Nanobody design review: acyl carrier protein

The target is acyl carrier protein, with this sequence: MTKPAPTREELRDFFVEELELTDELLPYDAEFAVDLGIDSLTTMELVVQLEKRYGVRLAEAEFAELTSVNAVHAVLSARLGTA

The starting nanobody (VHH), numbered sequentially along the chain, is: QVKLEESGGGLVQAGGSLRLSCAASGSISGIVRTGWFRQAPGKEREFVADIYRSRGRTYYADSVKGRFTIYRDNYKNTVYLQMNSLKPEDTAVYYCNAYDVFRREDYWGQGTQVTVSS

The two are predicted to dock like this:
Amino acid sequence: MTKPAPTREELRDFFVEELELTDELLPYDAEFAVDLGIDSLTTMELVVQLEKRYGVRLAEAEFAELTSVNAVHAVLSARLGTA
Amino acid sequence: QVKLEESGGGLVQAGGSLRLSCAASGSISGIVRTGWFRQAPGKEREFVADIYRSRGRTYYADSVKGRFTIYRDNYKNTVYLQMNSLKPEDTAVYYCNAYDVFRREDYWGQGTQVTVSS
């Protein structure tokens, strides 16, 4: 049931695929809304997919912090432990 | 409020097929995931399959992979579960489930009975 926490690269690859980005790298600190123009519903959906994949349920305060790949990595690593 | 209305259940012989439908209505703008759970008598409700809003990514329980297919019709706000190669072990009440990310709540249909005779 519990999976090891994803690496930053695994998370970046997930977001690149789901957001249909074609550039070489998504910067780990790029903000989904401000830098990439991704609406909040899409971002929240992708986080919900990650919750399912890793068997976690994030608190409301944690959802508010999920603004970049780095932010998502930090929250998931804290919930799942370091991989 | 979100209302989920299931249909398509019934009695079928082993090896047969059924298609379940789940029509969503009401305040559905926050629904990001729709899917199916099932509950056989005396057992806990178990996950069957779900589908996500943006790219239609799907997930399946191991027990149904290769036999069941989930898909959606965005015009009708309806999610379907095509169930092929049905087994007596698939006998259960099938419940539609939808997750509203704004409310952070699951919504459930009333269920539709699927009975697979041997």

All structures and binding effects described here come from prediction, and none from laboratory measurement.

Round 1. Y52N+R55L has a strongly negative predicted effect. Both mutations lie in the binder's CDR2. In the starting design, the first template, Tyr52 rests against the target's Glu45 and Gln49, while Arg55 lies along its Glu18 and forms a salt bridge with its Glu20. The variant cannot be placed reliably, so its contacts are unknown. Losing an aromatic ring and a positive charge beside these acidic residues could each be costly.

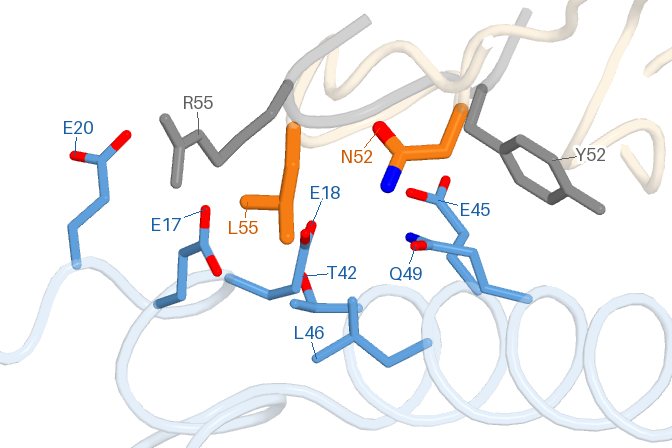
Y52N+R55L near the target's Glu18, Glu20, Glu45 and Gln49, with old side chains gray, new ones orange and target residues blue. In every panel, a dashed line is a polar contact in that particular model; only those that persist from model to model count as bonds in the text.

Round 2. With Y52S+R53F, predicted binding is reduced. Serine is probably too short to cover the target's Glu45 and Gln49 as Tyr52 does. The binder's Arg53, also in CDR2, leans on the target's Leu41, a hydrophobic neighbor that might seem to suit phenylalanine. No dependable binding mode emerges to show whether the ring fits there.

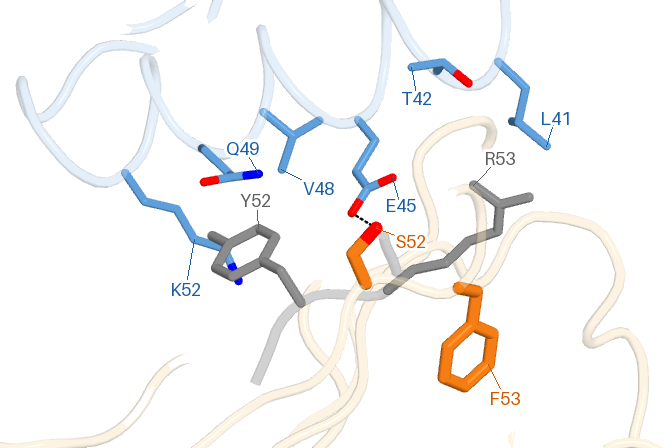
Y52S+R53F with the target's Leu41, Glu45 and Gln49.

Round 3. R57Q+V101P is far inferior by the score. The binder's Arg57, in CDR2, pairs with the target's Glu17 and Glu18, and neutral glutamine cannot form such salt bridges. Val101, in CDR3, sits against the target's Met44 and Val48, where proline would restrict the loop's backbone and might disturb that fit. The variant's placement is uncertain, and either mutation could be responsible.

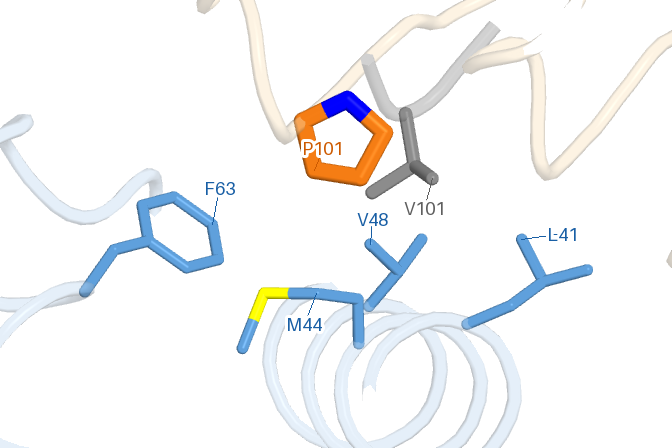
V101P beside the target's Leu41, Met44, Val48 and Phe63.

Round 4. Y52N+R53L+R57H greatly reduces predicted binding, leaving no trustworthy pose. The mutations replace the CDR2 side chains that meet the target's Glu45 and Gln49 (Tyr52), Leu41 (binder Arg53), and Glu17 and Glu18 (binder Arg57). Since histidine is mostly neutral, the loop gives up much of its positive charge along with the tyrosine ring, a plausible handicap against an acidic surface.

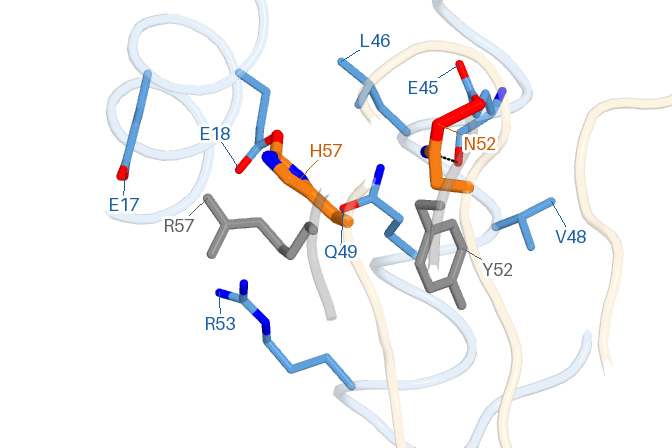
Y52N and R57H among the target's Glu17, Glu18, Glu45 and Gln49.

Round 5. Under R33Y+Y52S+S54Y, the modelled interface deteriorates. Arg33, in the binder's CDR1, only grazes the target's Val48, so it has little contact to lose. The binder's Ser54 hydrogen-bonds to the target's Glu45 through both backbone and side chain, and a bulky tyrosine may not fit that close arrangement. Tyr52 loses its ring as well. Without a reliable pose, little can be said about Tyr33 itself.

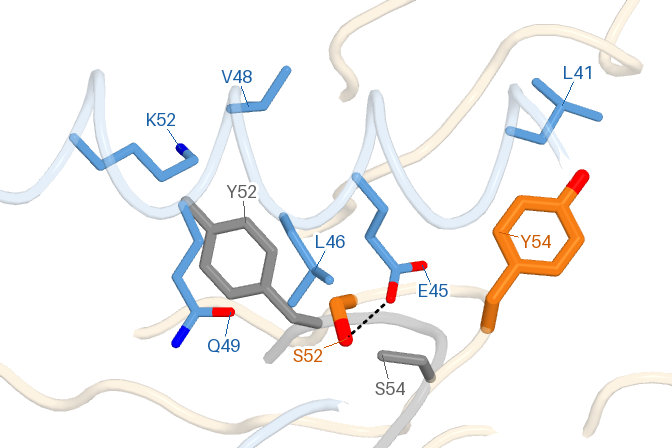
Y52S and S54Y around the target's Glu45, Val48 and Gln49.

Round 6. The predicted effect of S54K+R55K+Y59Q is negative, although it adds positive charge to CDR2. Lysine replaces the short hydroxyl that Ser54 offers the target's Glu45, and also the arginine paired with the target's Glu20. The binder's Tyr59 is only in marginal contact with the target's Gln49, Lys52 and Arg53 in this template. The new contacts are unresolved, but extra charge alone appears insufficient.

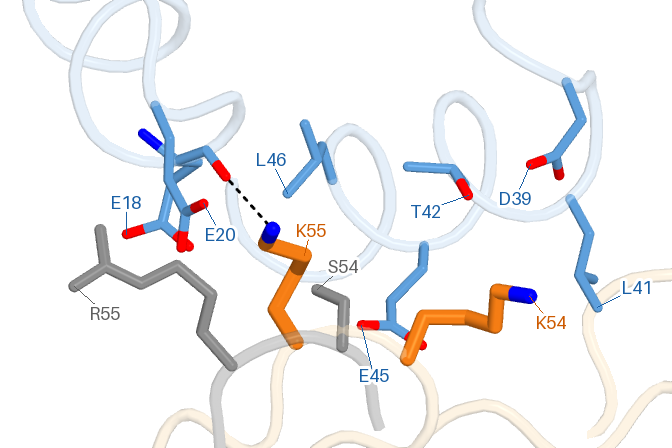
S54K and R55K near the target's Glu18, Glu20 and Glu45.

Round 7. Y52S+R55P+R104Q is much inferior by the score. Besides losing Tyr52, CDR2 trades the Arg55 salt bridge to the target's Glu20 for a proline that may distort the loop. In CDR3, Arg104 touches the target's Phe63, donates a hydrogen bond to the backbone of its Leu58, and makes a backbone hydrogen bond with its Arg57. The variant has no credible placement, so the part played by glutamine is unknown.

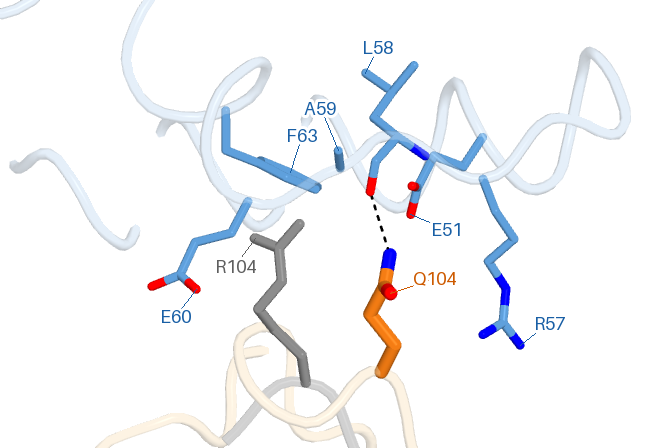
R104Q with the target's Arg57, Leu58 and Phe63.

Round 8. With R33F+F102L+R104W, the modelled interface improves greatly. The binder's Phe33 settles against the target's Val48, which arginine only brushed. In CDR3, Leu102 keeps the contact with the target's Leu41 but gives up the one Phe102 had with Met44. Trp104 now covers the target's Met44, Glu60 and Phe63, in place of the hydrogen bonds to its Arg57 and Leu58. Aromatic rings probably suit this largely nonpolar patch better than charged arginines, though the gain belongs to the mutations jointly. All three are carried forward as the new template.

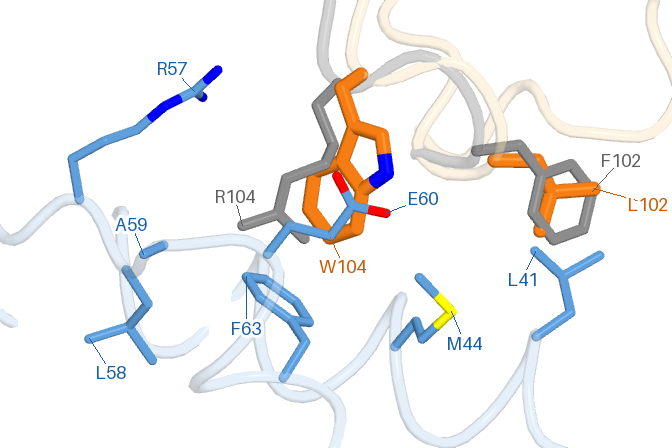
F102L and R104W by the target's Leu41, Met44, Glu60 and Phe63.

Round 9. Y52S+R53F+L102F has a large negative predicted effect. In the current template the binder's Arg53 both touches the target's Leu41 and forms a salt bridge with its Glu45, which phenylalanine cannot do. Tyr52 is again shortened, and position 102, beside the target's Leu41, returns to its original residue. No reliable pose results. The CDR2 pair also fared poorly in round 2, so this says little about the reversion.

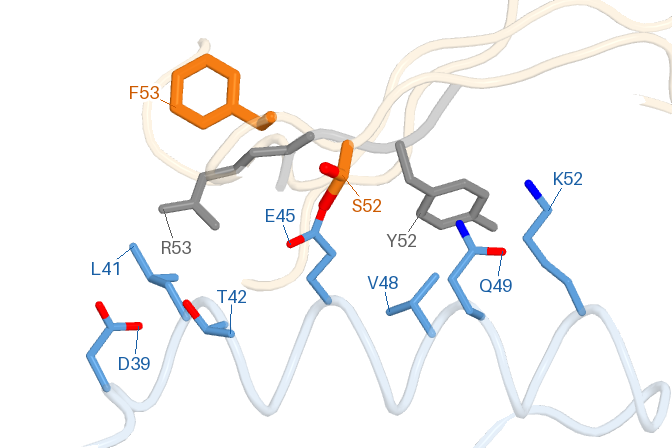
Y52S and R53F near the target's Leu41, Glu45 and Gln49.

Round 10. Predicted binding is sharply reduced by Y52S+W104R, and the nanobody shifts on the target. Its Ser52 hydrogen-bonds to the target's Glu45 but no longer reaches Gln49. Its Arg104 abandons the tryptophan's contacts with the target's Met44, Glu60 and Phe63, instead bonding to Glu51 and the Leu58 backbone while sitting near the like charge of the target's Arg57. The binder's Ser54 switches its hydrogen bond from the target's Glu45 to Thr42, and its framework Phe47 leaves the target's Lys52. The new polar contacts seem a poor substitute for the lost aromatic surface.

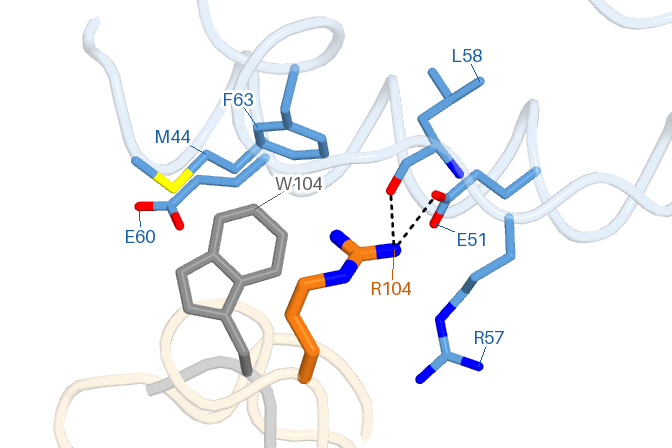
W104R among the target's Met44, Glu51, Arg57, Leu58, Glu60 and Phe63.

Round 11. R55K+Y59Q is inferior to the template by the score. The binder's Lys55 keeps a hydrogen bond to the backbone of the target's Glu17 and still touches Glu18, but loses arginine's salt bridges to Glu18 and Glu20. Arginine's broad guanidinium group may span neighboring carboxylates better. Tyr59 in this template lies across the target's Gln49, Lys52 and Arg53, hydrogen-bonding to the first and last, whereas Gln59 scarcely reaches Lys52. Both positions lose contacts, so both may contribute.

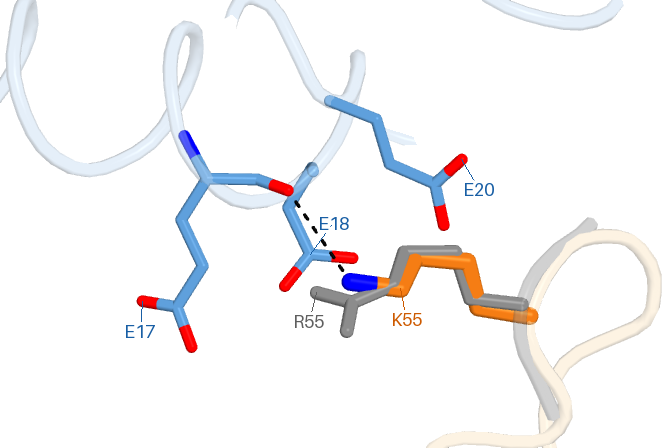
R55K facing the target's Glu17, Glu18 and Glu20.

Round 12. D50E+Y59L+V101F makes the modelled interface deteriorate severely, with no dependable placement. The binder's Asp50, in CDR2, forms a salt bridge with the target's Lys52, and glutamate keeps the charge but changes its reach. Leu59 lacks the hydroxyl for hydrogen bonds to the target's Gln49 and Arg53. Phe101 may be too large for the space valine fills against the target's Met44 and Val48.

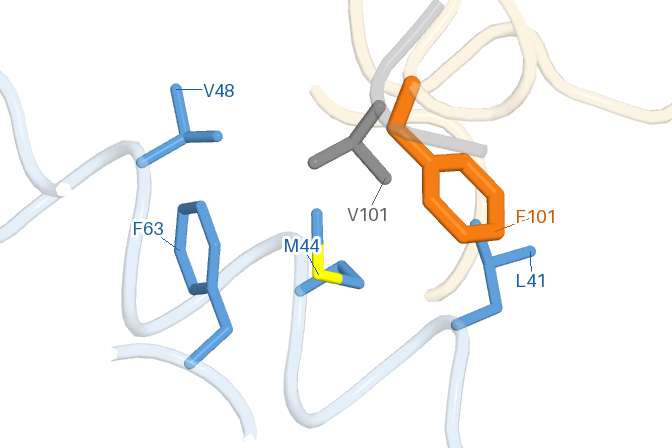
V101F beside the target's Leu41, Met44, Val48 and Phe63.

Round 13. For V32I+R57T, the predicted effect is positive. In CDR1, the slightly larger Ile32 keeps valine's contacts with the target's Glu45 and Val48 and also reaches Leu41. The binder's Thr57 exchanges salt bridges with the target's Glu17 and Glu18 for a hydrogen bond to Glu18, still touches Gln49, and removes a positive charge from beside the target's Arg53. The binder's Arg55 now pairs with Glu17 instead of Glu20, and its Trp104 gains a hydrogen bond to Glu60, while its Tyr99 loses contact with Val48. Fuller packing and less repulsion could both help, and the pair enters the template together.

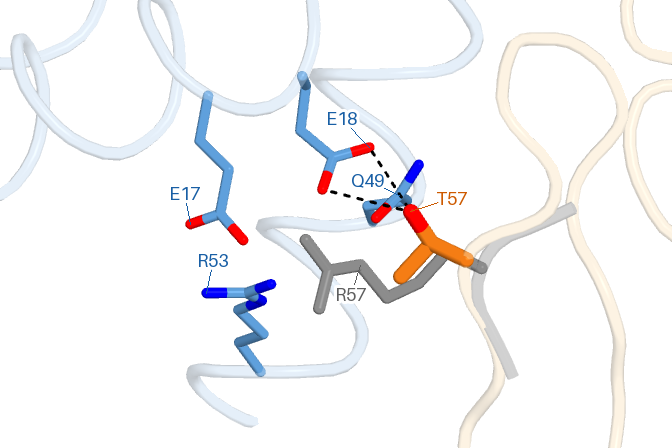
R57T with the target's Glu17, Glu18, Gln49 and Arg53.

Round 14. D50K+R55K leaves predicted binding greatly reduced. Lysine at binder position 50 would put a positive charge opposite the target's Lys52, turning a salt bridge into likely repulsion. Lysine at 55 replaces the arginine that now bridges the target's Glu17 and Glu18. The variant's own pose is too uncertain to confirm either explanation.

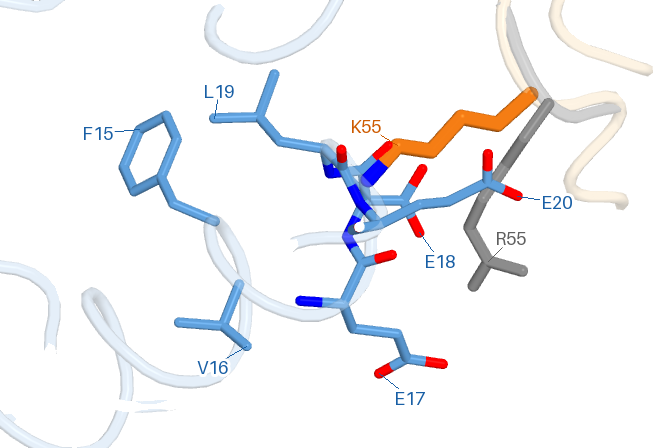
R55K, overlaid on the template's pose, near the target's Glu17, Glu18 and Glu20.

Round 15. Y52G+S54Y is far inferior by the score, and cannot be positioned reliably. Both mutations alter how CDR2 meets the target's Glu45. Glycine removes the ring lying against Glu45 and Gln49 and may loosen the loop, while tyrosine at 54 replaces a small hydrogen-bond donor with a large one. As in round 5, an aromatic at 54 does not appear to compensate for losing the one at 52.

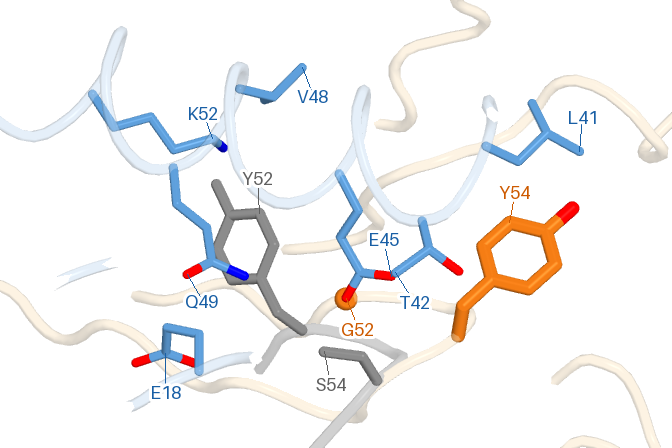
Y52G+S54Y around the target's Glu45, Val48 and Gln49.

Round 16. With I32Y+D50E+S54G, the modelled interface deteriorates markedly. Tyrosine may crowd the site where the binder's Ile32 meets the target's Leu41, Glu45 and Val48. Glu50 lengthens the partner of the target's Lys52, and Gly54 lacks the hydroxyl that bonds to its Glu45. With no trustworthy pose, these possibilities cannot be separated.

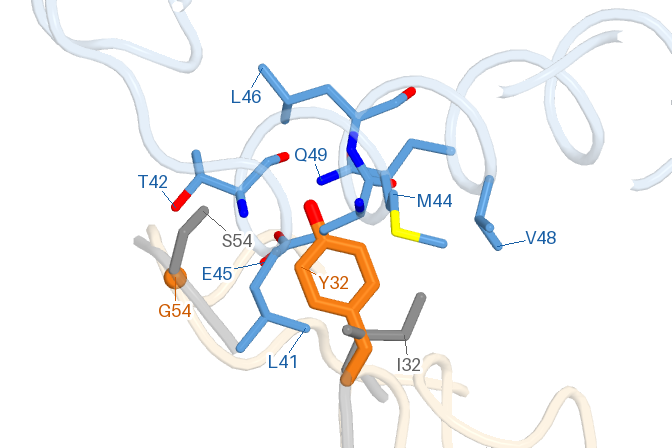
I32Y and S54G, overlaid on the template's pose, by the target's Leu41, Glu45 and Val48.

Round 17. The predicted effect of R53K+R55H is strongly negative, and the binding mode is unresolved. Lysine preserves the charge at binder position 53, whose contact in this template is with the target's Leu41, so the contacts suggest no obvious penalty there. Histidine at 55 is shorter and mostly neutral, and is unlikely to sustain the salt bridges to the target's Glu17 and Glu18.

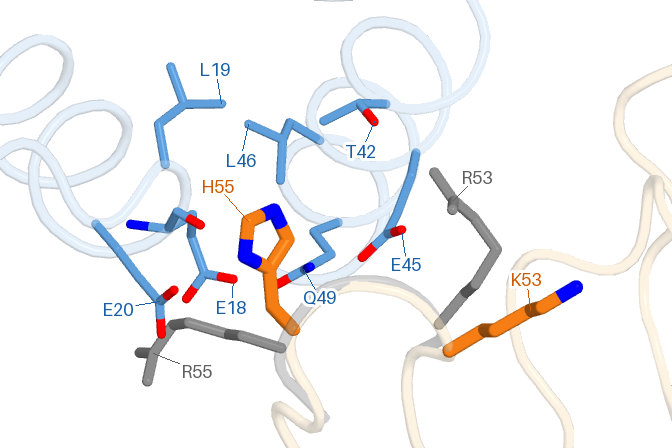
R53K+R55H, overlaid on the template's pose, near the target's Glu18, Glu20 and Glu45.

The best design overall is the round 13 template, carrying V32I+R33F+R57T+F102L+R104W. It is far superior to the start by the score, although its interface is predicted with only moderate confidence. Its sequence is: QVKLEESGGGLVQAGGSLRLSCAASGSISGIIFTGWFRQAPGKEREFVADIYRSRGTTYYADSVKGRFTIYRDNYKNTVYLQMNSLKPEDTAVYYCNAYDVLRWEDYWGQGTQVTVSS

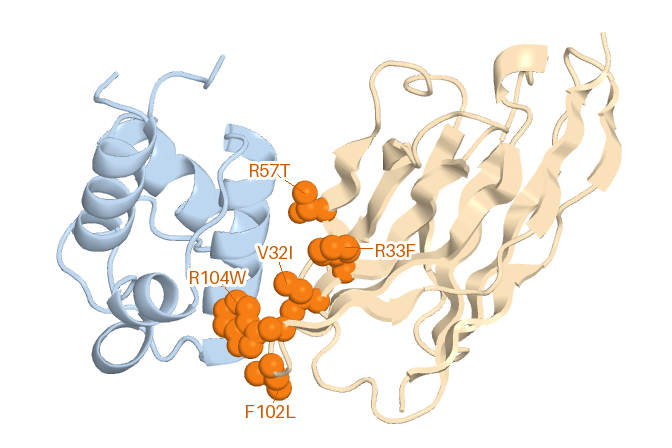
The final complex, with the target pale blue, the binder pale orange and side chains that differ from the start as orange spheres.

The predictions favor a binder that covers the target's nonpolar patch with CDR1 and CDR3. That means medium-sized aliphatic side chains at binder positions 32, 101 and 102 against the target's Leu41, Met44 and Val48, phenylalanine at 33 against its Val48, and tryptophan at 104 over its Met44, Glu60 and Phe63.

In CDR2 they favor specific polar partners: Asp50 for the target's Lys52, Tyr52 and Ser54 for its Glu45, Arg55 for its Glu17 and Glu18, and Tyr59 along its Gln49, Lys52 and Arg53. The binder's own Arg53 is best retained beside the target's Leu41, and position 57 accepts a small neutral threonine that bonds to the target's Glu18.

The predictions argue against shrinking the binder's Tyr52 or Tyr59, replacing its Arg55 even with lysine, lengthening or reversing the charge of Asp50, altering Ser54, or introducing proline at 55 or 101 or an aromatic ring at 32 or 101. Every mutation was tried in combination, so these preferences are inferences, best supported at 52 and 55, where varied replacements repeatedly accompany reduced predicted binding.